The target is a DUF6156 family protein from Methylovulum.

Target sequence: MNDKPLMNDTTARYFLSYSSVKLPLKLVNEITEADLNYRNFYYRGYYDAAGQLLHCQKIVYNEEASEHHYRYDENGMLVWAQISEDDEVREIDL

Starting nanobody, numbered sequentially along the chain: DVQLQASGGGSVQAGGSLRLSCVASQNISDFVSMGWYRQVPGSQRERVALIFDDAAIYAGSVEGRFTISRDNAKNSIYLQMNNLKPEDSAVYYCRAINRGIYWGQGTQVTVSS

Backbone model:
């Protein structure tokens, strides 16, 4: 079997909001994992080694309300996004 | 028209291991992401692990103990679950996303103390 677990040293980061009207979302107002004990609404983001947002979730009352997946070209420009919300999936080619 | 078949559940004592398998009815390279969720009766489903492109992403509660992997030749993803705890007892579901969201039938994991 040549398929190994994929390795990406991606640590979850937590945020209260986002500030952009374009994709990818710009997550802002970062909080610590300890602060989650007092929050029912937050964003959980995962960044690649280059610091680009790879994946994020909006969490509402411990439920995933939406999730985003992003792909970038070699120059760091967003070229693809997928948004899942309420069992609906949208793909955006850029 | 996508079918996912999850298997490999069972009963095990705490500290034991299990390996879950999920076989897709079409080529798994066609999916944007595939992953594992689990659910305890009366609770919401929670994500356990996800593969998206070259990234494997884990819930904090299973990090270091569980490993997600895929085998494109067998059209399958796996969840290797080591050092199992009673808290890991749940029905485990695989999920795949392409232009839609698809769920497999669950497989029960029961970890006794």
């Amino acid at each position: 079997m040549n398929d190994k677990p994929l390795m990406n040293d991606t640590t979850a980061r937590y945020f209260l909001s986002y500030s952009s009207v374009k994709l990818p979302l710009k997550l802002v107002n970062e909080i610590t994992e300890a602060d989650l004990n007092y929050r029912n609404f937050y964003y959980r983001g995962y960044y690649d080694a280059a610091g680009q947002l790879l994946h994020c979730q909006k969490i509402v009352y411990n439920e995933e309300a939406s999730e985003h997946h992003y792909r970038y070209d070699e120059n760091g420009m967003l070229v693809w996004a997928q948004i899942s919300e309420d069992d609906e999936v949208r793909e955006i080619d850029l | 028209d996508v079918q996912l078949q999850a298997s490999g559940g069972g009963s095990v004592q705490a500290g034991g291991s299990l390996r879950l398998s999920c076989v897709a009815s079409q080529n798994i390279s066609d999916f944007v992401s595939m992953g594992w969720y689990r659910q305890v009766p009366g609770s919401q489903r929670e994500r356990v692990a996800l593969i998206f492109d070259d990234a494997a992403i884990y819930a904090g509660s299973v990090e270091g103990r569980f490993t997600i992997s895929r085998d494109n030749a067998k059209n399958s993803i796996y969840l290797q679950m080591n050092n199992l705890k009673p808290e890991d007892s749940a029905v485990y579901y695989c999920r795949a996303i392409n232009r839609g969201i698809y769920w497999g039938q669950g497989t029960q994991v029961t970890v006794s103390s």

All structures and binding effects described here are computed predictions, not experimental measurements.

Mutant 1 is Asp53Gly/Asp54Ala/Gly100Arg. Binder Asp53 forms a salt bridge with target Arg71, while Asp54 grazes target Leu6 and Met7, and Gly100 grazes target Val89. The mutant is predicted to bind far worse than the starting design. It has no reliable docked position. Losing the salt bridge may contribute, but the swaps cannot be separated.

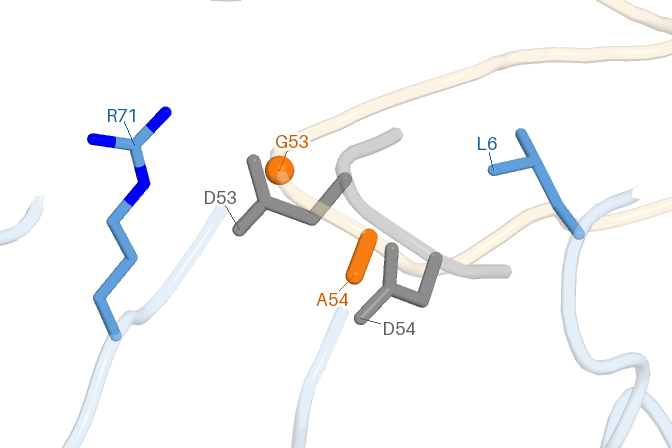
Asp54Ala and Asp53Gly near target Leu6 and Arg71, with old side chains in gray, new ones in orange and target residues in blue. These views use one predicted model apiece and draw its polar contacts as dashes; the description keeps to bonds found in a majority of the models.

Mutant 2, Ser29Leu, changes a CDR1 residue with no persistent target contact. Predicted binding is far worse, and the starting design stays. The complex is too uncertain to read, and the original contacts offer no explanation.

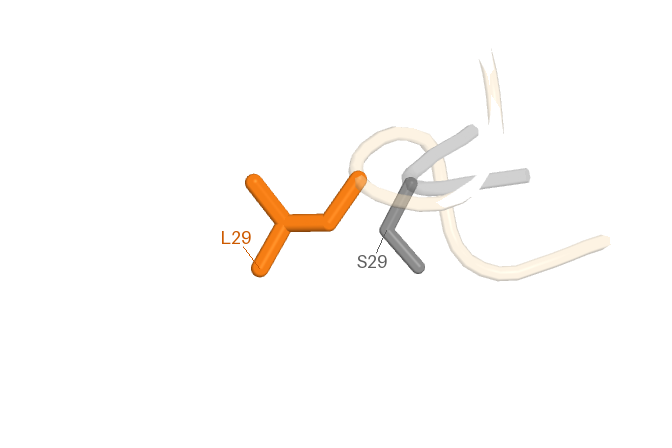
Ser29Leu, with no target residue near enough to show.

Mutant 3, Ala55Ile, replaces a CDR2 residue that only brushes target Leu6. It is predicted to bind better and becomes the running best. Ile55 packs against target Leu54, although binder Phe52 leaves target Arg71. A branched hydrophobic side chain probably fills this space better than a methyl group.

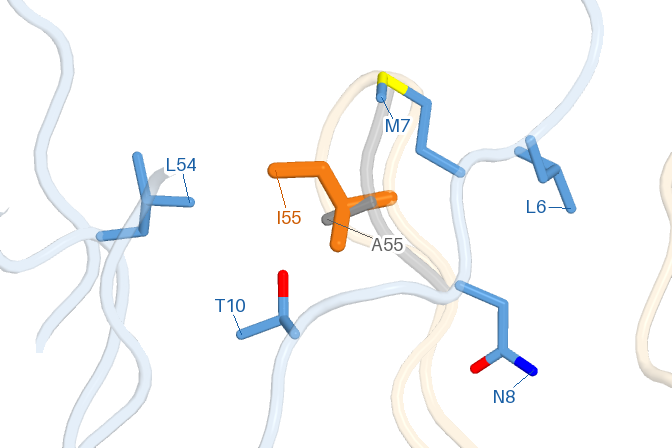
Ala55Ile among target Leu6, Met7, Thr10 and Leu54.

In mutant 4, Ile101Tyr, the original CDR3 residue rests on target Asp87 and Val89. The mutant is predicted to bind worse and is dropped. Tyr101 keeps both partners and adds target Ser84, so the contacts do not explain the decline.

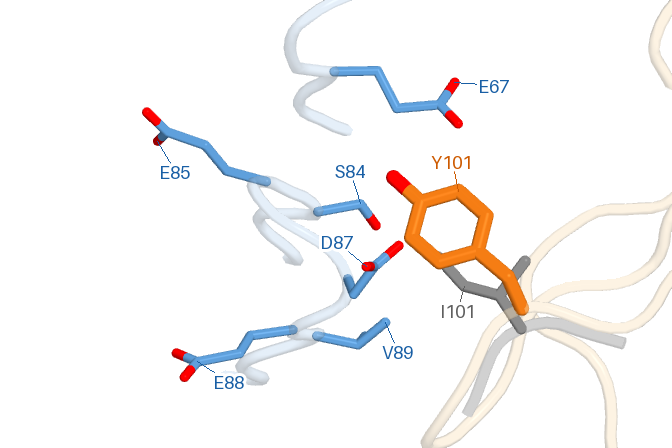
Ile101Tyr beside target Ser84, Asp87 and Val89.

Mutant 5 is Ser29Leu/Asp54Asn/Ala56Thr. In the running best, Ser29 has no lasting partner, Asp54 lies against target Lys4 and Ala56 against target Leu6, and the latter two hydrogen-bond to target Met7, backbone to backbone. Predicted to bind better, this mutant becomes the running best. Leu29 packs on target Met1 and Asp3 and bonds to the Met1 backbone. Asn54 and Thr56 add hydrogen bonds to the backbones of target Pro5 and Met7, respectively, and binder Arg70 engages target Lys4 and Leu6. Together the swaps appear to secure the target's N-terminal segment. None can be credited individually, but Ser29Leu, unfavorable alone, evidently depends on context.

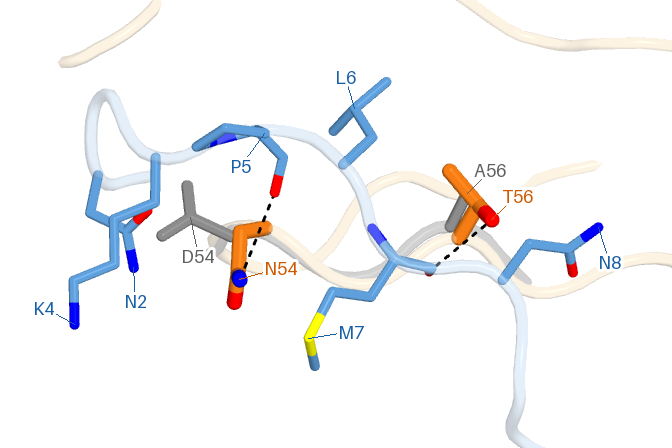
Asp54Asn and Ala56Thr along target Lys4, Pro5, Leu6 and Met7.

Mutant 6, Leu50Pro/Arg99Trp, alters a CDR2 leucine packed against target His55 and a CDR3 arginine that skims target Val89 and Glu91. It is predicted to bind far worse and is discarded. No dependable complex emerges. Proline could distort the binder's strand, though the bulky tryptophan may also matter.

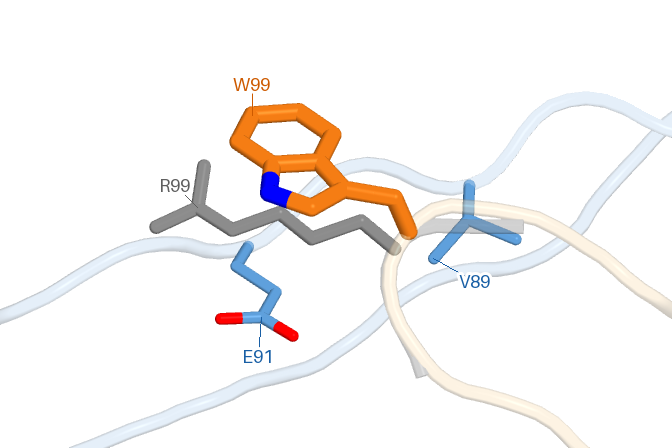
Arg99Trp near target Val89 and Glu91, overlaid on the running best's pose.

Mutant 7 is Leu29Tyr/Leu50Ile/Ile97Phe. Leu29 contacts target Met1 and Asp3, Leu50 target His55, and Ile97 target Val89. The prediction is for far worse binding, leaving the running best unchanged. The binder's placement is unresolved; the aromatic rings or the altered branching at position 50 may fit poorly.

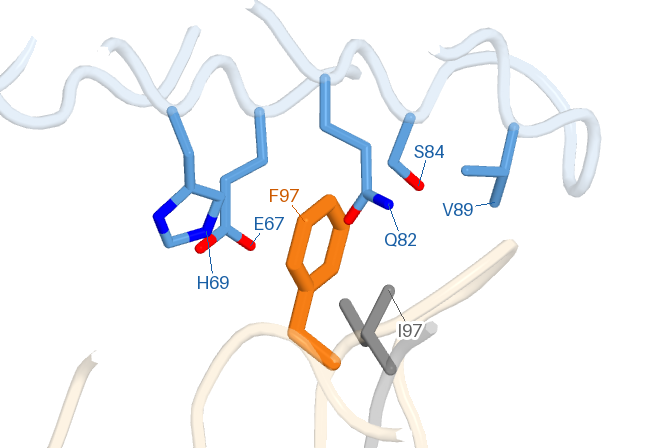
Ile97Phe near target His69, Gln82 and Val89.

In mutant 8, Ile55Val/Thr56Val, the isoleucine packs on target Leu54, and the threonine packs on target Leu6 and bonds to the Met7 backbone. Predicted binding is about the same, so the running best stays. Val55 barely reaches target Leu54. Val56 loses the hydroxyl's bond but keeps the main-chain bond and Leu6 contact, adding target Asn8. Branched shape may matter more here than the hydroxyl or close packing on Leu54.

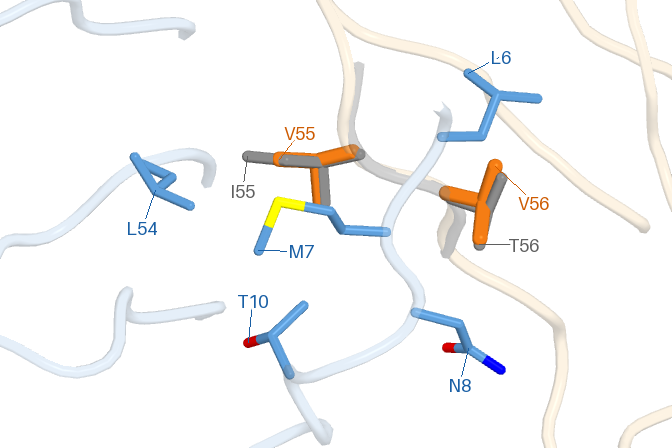
Thr56Val and Ile55Val near target Leu6, Met7, Asn8 and Leu54.

Mutant 9, Ile55Ala/Thr56Ala/Arg99Lys, changes the same neighbors of target Leu54, Leu6 and Met7, plus the arginine skimming target Val89 and Glu91. It is predicted to bind far worse and is set aside. Packing on target Leu54 and Leu6 fades at the swapped positions, and binder Leu29 loses its bond to target Met1. Lys99 remains peripheral. Since valines are tolerated, the alanines are probably too small, although the lysine's role is not isolated.

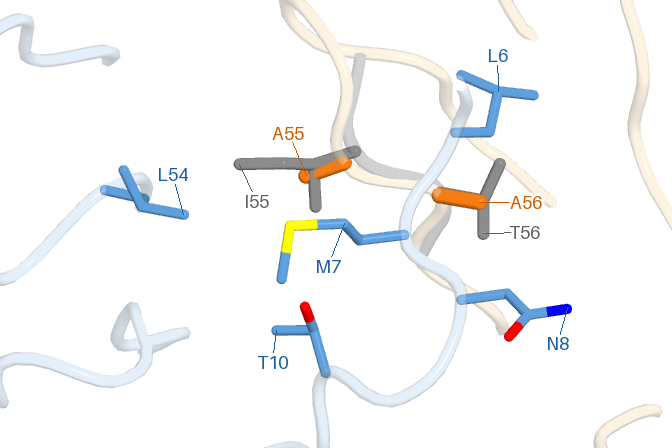
Thr56Ala and Ile55Ala near target Leu6, Met7, Asn8 and Leu54.

Mutant 10 is Phe31Leu/Val32Asp, both in CDR1. Phe31 makes a main-chain hydrogen bond with target Met1, and Val32 packs against target His69, Trp80 and Gln82. The pair is predicted to bind better and becomes the running best. Leu31 preserves the bond. Asp32 stays against target Trp80, forms a salt bridge with Arg71 and hydrogen-bonds to Gln82, while binder Phe52 regains target Arg71. These gains plausibly outweigh the carboxylate's proximity to target Glu91 and a lost bond between binder Tyr37 and target Glu64, though Leu31 may contribute too.

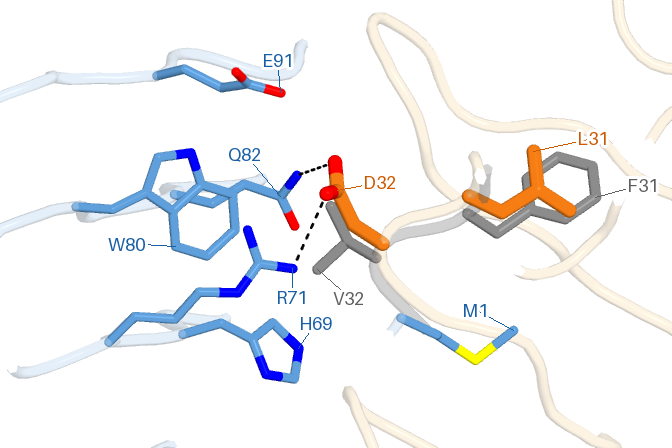
Val32Asp and Phe31Leu with target Met1, Arg71, Trp80 and Gln82.

Mutant 11 is Leu50Phe/Asn98Leu/Ile101His. Leu50 lies against target His55, Asn98 bonds through its backbone to target Gln82, and Ile101 rests on target Asp87 and Val89. Binding is predicted to be far worse, and the swaps are dropped. No trustworthy pose results. Every mutant altering Leu50 shares this fate, but each also carries other swaps.

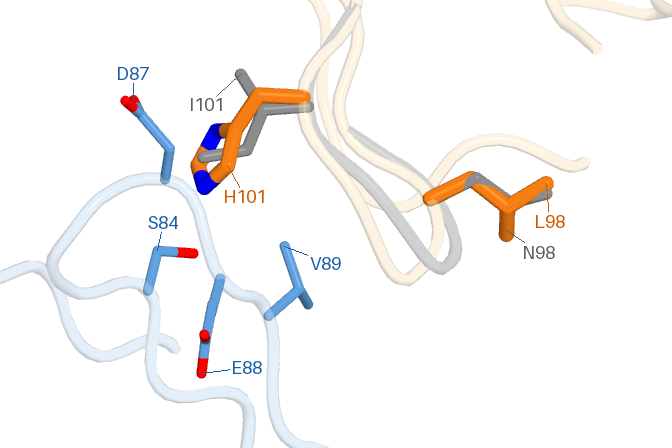
Ile101His and Asn98Leu near target Ser84, Asp87 and Val89, overlaid on the running best's pose.

Mutant 12 is Asp32Val/Asn54Asp/Thr56Ala. Asp32 engages target Arg71, Trp80 and Gln82, while Asn54 and Thr56 lie along target residues from Asn2 to Met7. It is predicted to bind far worse and is not kept. The position 32 salt bridge disappears, as do the side-chain bonds to the target's Pro5 and Met7 backbones. Binder Ile28 and Leu29 also lose contacts with target Met1 and Asp3, suggesting a looser hold on the N-terminus.

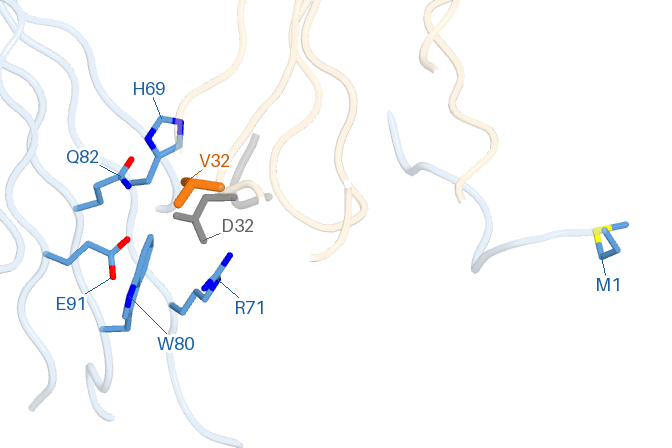
Asp32Val near target His69, Arg71, Trp80 and Gln82.

Mutant 13, Ile57Thr, replaces a CDR2 residue packed on target Tyr46 and His55. Far worse binding is predicted, so the running best stands. Thr57 reaches only Tyr46, and framework Arg47 of the binder also loses target His55. The smaller, polar side chain probably leaves this aromatic patch poorly covered.

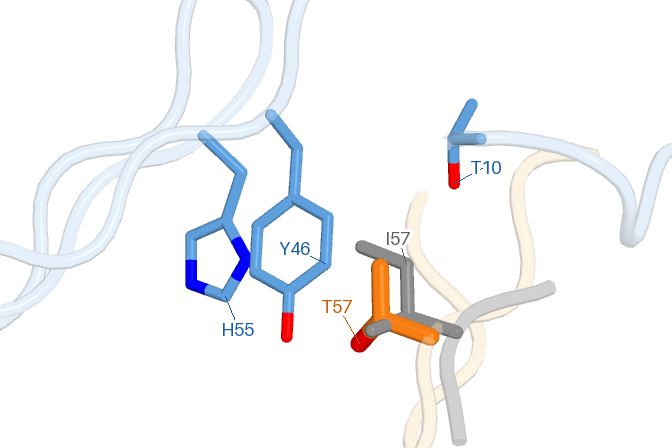
Ile57Thr beside target Tyr46 and His55.

In mutant 14, Leu31Ile/Asp53Glu, the leucine bonds to the backbone of target Met1 and the aspartate pairs with target Arg71. The mutant is predicted to bind worse and is not retained. Both interactions survive, and Glu53 adds contacts with target Met1 and Asn2. However, binder Ile28 leaves target Met1 and binder Phe52 leaves target Arg71. The longer acid may displace its neighbors, though Ile31 could be responsible.

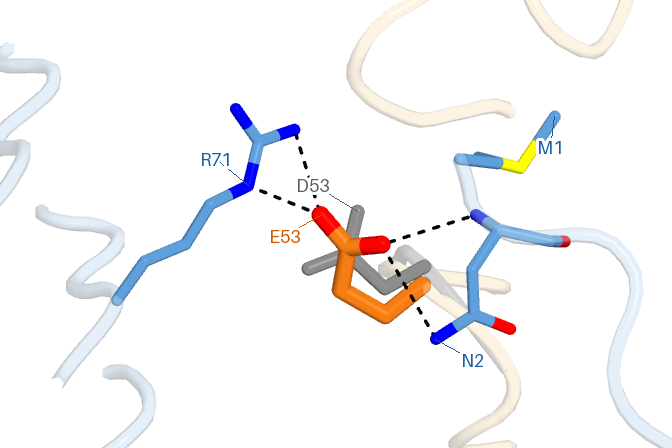
Asp53Glu with target Met1, Asn2 and Arg71.

Mutant 15, Asn54Phe, replaces a residue that packs on target Asn2 and Lys4 and bonds to the backbones of target Pro5 and Met7. It is predicted to bind far worse and is discarded. Its docking is indeterminate. A phenyl ring cannot supply the amide's hydrogen bond and may crowd this segment.

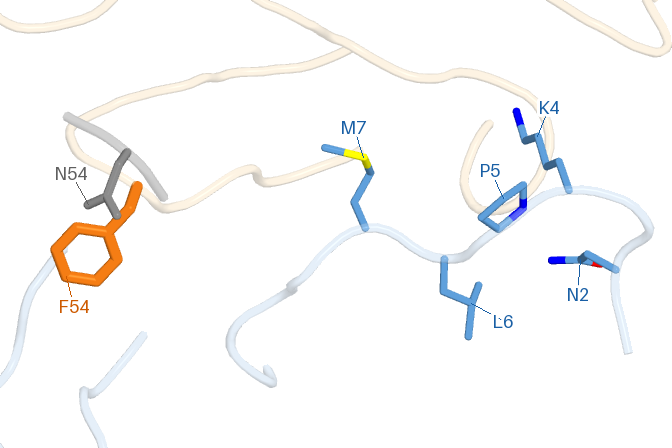
Asn54Phe along target Asn2, Lys4, Pro5 and Met7.

Mutant 16 is Asp32Val/Asn54Asp, changing the partner of target Arg71 and Gln82 and the amide bonded to target Pro5. Predicted binding is far worse, and the running best stays. Those polar links vanish, and binder Ile28 and Leu29 again lose N-terminal contacts. Because Thr56 is retained, the other two swaps of mutant 12 suffice for a large decline, though their shares remain unknown.

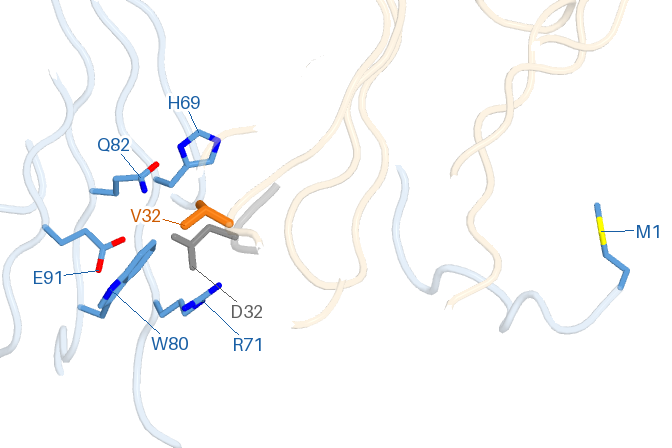
Asp32Val near target Arg71, Trp80, Gln82 and Glu91.

The best design overall is mutant 10, which carries Ser29Leu/Phe31Leu/Val32Asp/Asp54Asn/Ala55Ile/Ala56Thr. It is predicted to bind far better than the starting design, with a confidently modelled interface.

Final sequence: DVQLQASGGGSVQAGGSLRLSCVASQNILDLDSMGWYRQVPGSQRERVALIFDNITIYAGSVEGRFTISRDNAKNSIYLQMNNLKPEDSAVYYCRAINRGIYWGQGTQVTVSS

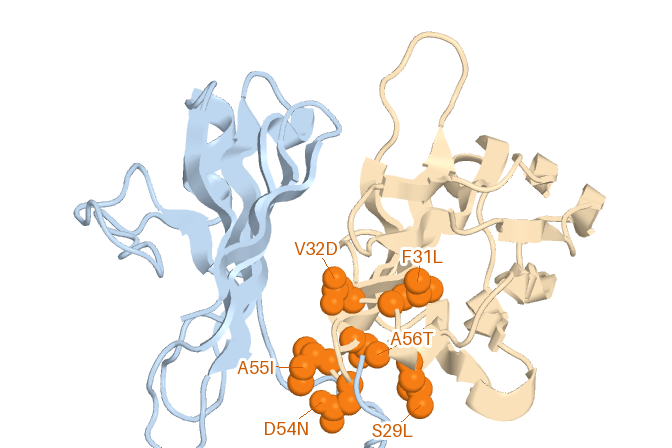
The final complex, with the target pale blue, the binder pale orange and side chains that differ from the start as orange spheres.

The predictions favor a binder that holds the target's N-terminal segment while covering its strands. Along that segment, they favor binder Leu29 and Leu31 at target Met1, a hydrogen-bonding amide at position 54, and branched side chains at 55 and 56, with Leu29 acceptable only in context. On the strands, they favor aspartates at binder positions 32 and 53 facing target Arg71, and hydrophobic Ile57 against target Tyr46 and His55. Binder Leu50 and Ile101 are best retained, though the evidence for Leu50 comes only from combined swaps. Binder Arg47 and Arg95, paired with target Glu67, and Phe52, against target His69 and Trp80, also carry the interface but are never varied.

The predictions disfavor aromatic rings at binder positions 54 and 101, threonine at 57, and combinations that shrink 55 and 56 to alanine or restore Val32 and Asp54. Extra contacts alone, as with Tyr101 and Glu53, do not ensure better predicted binding.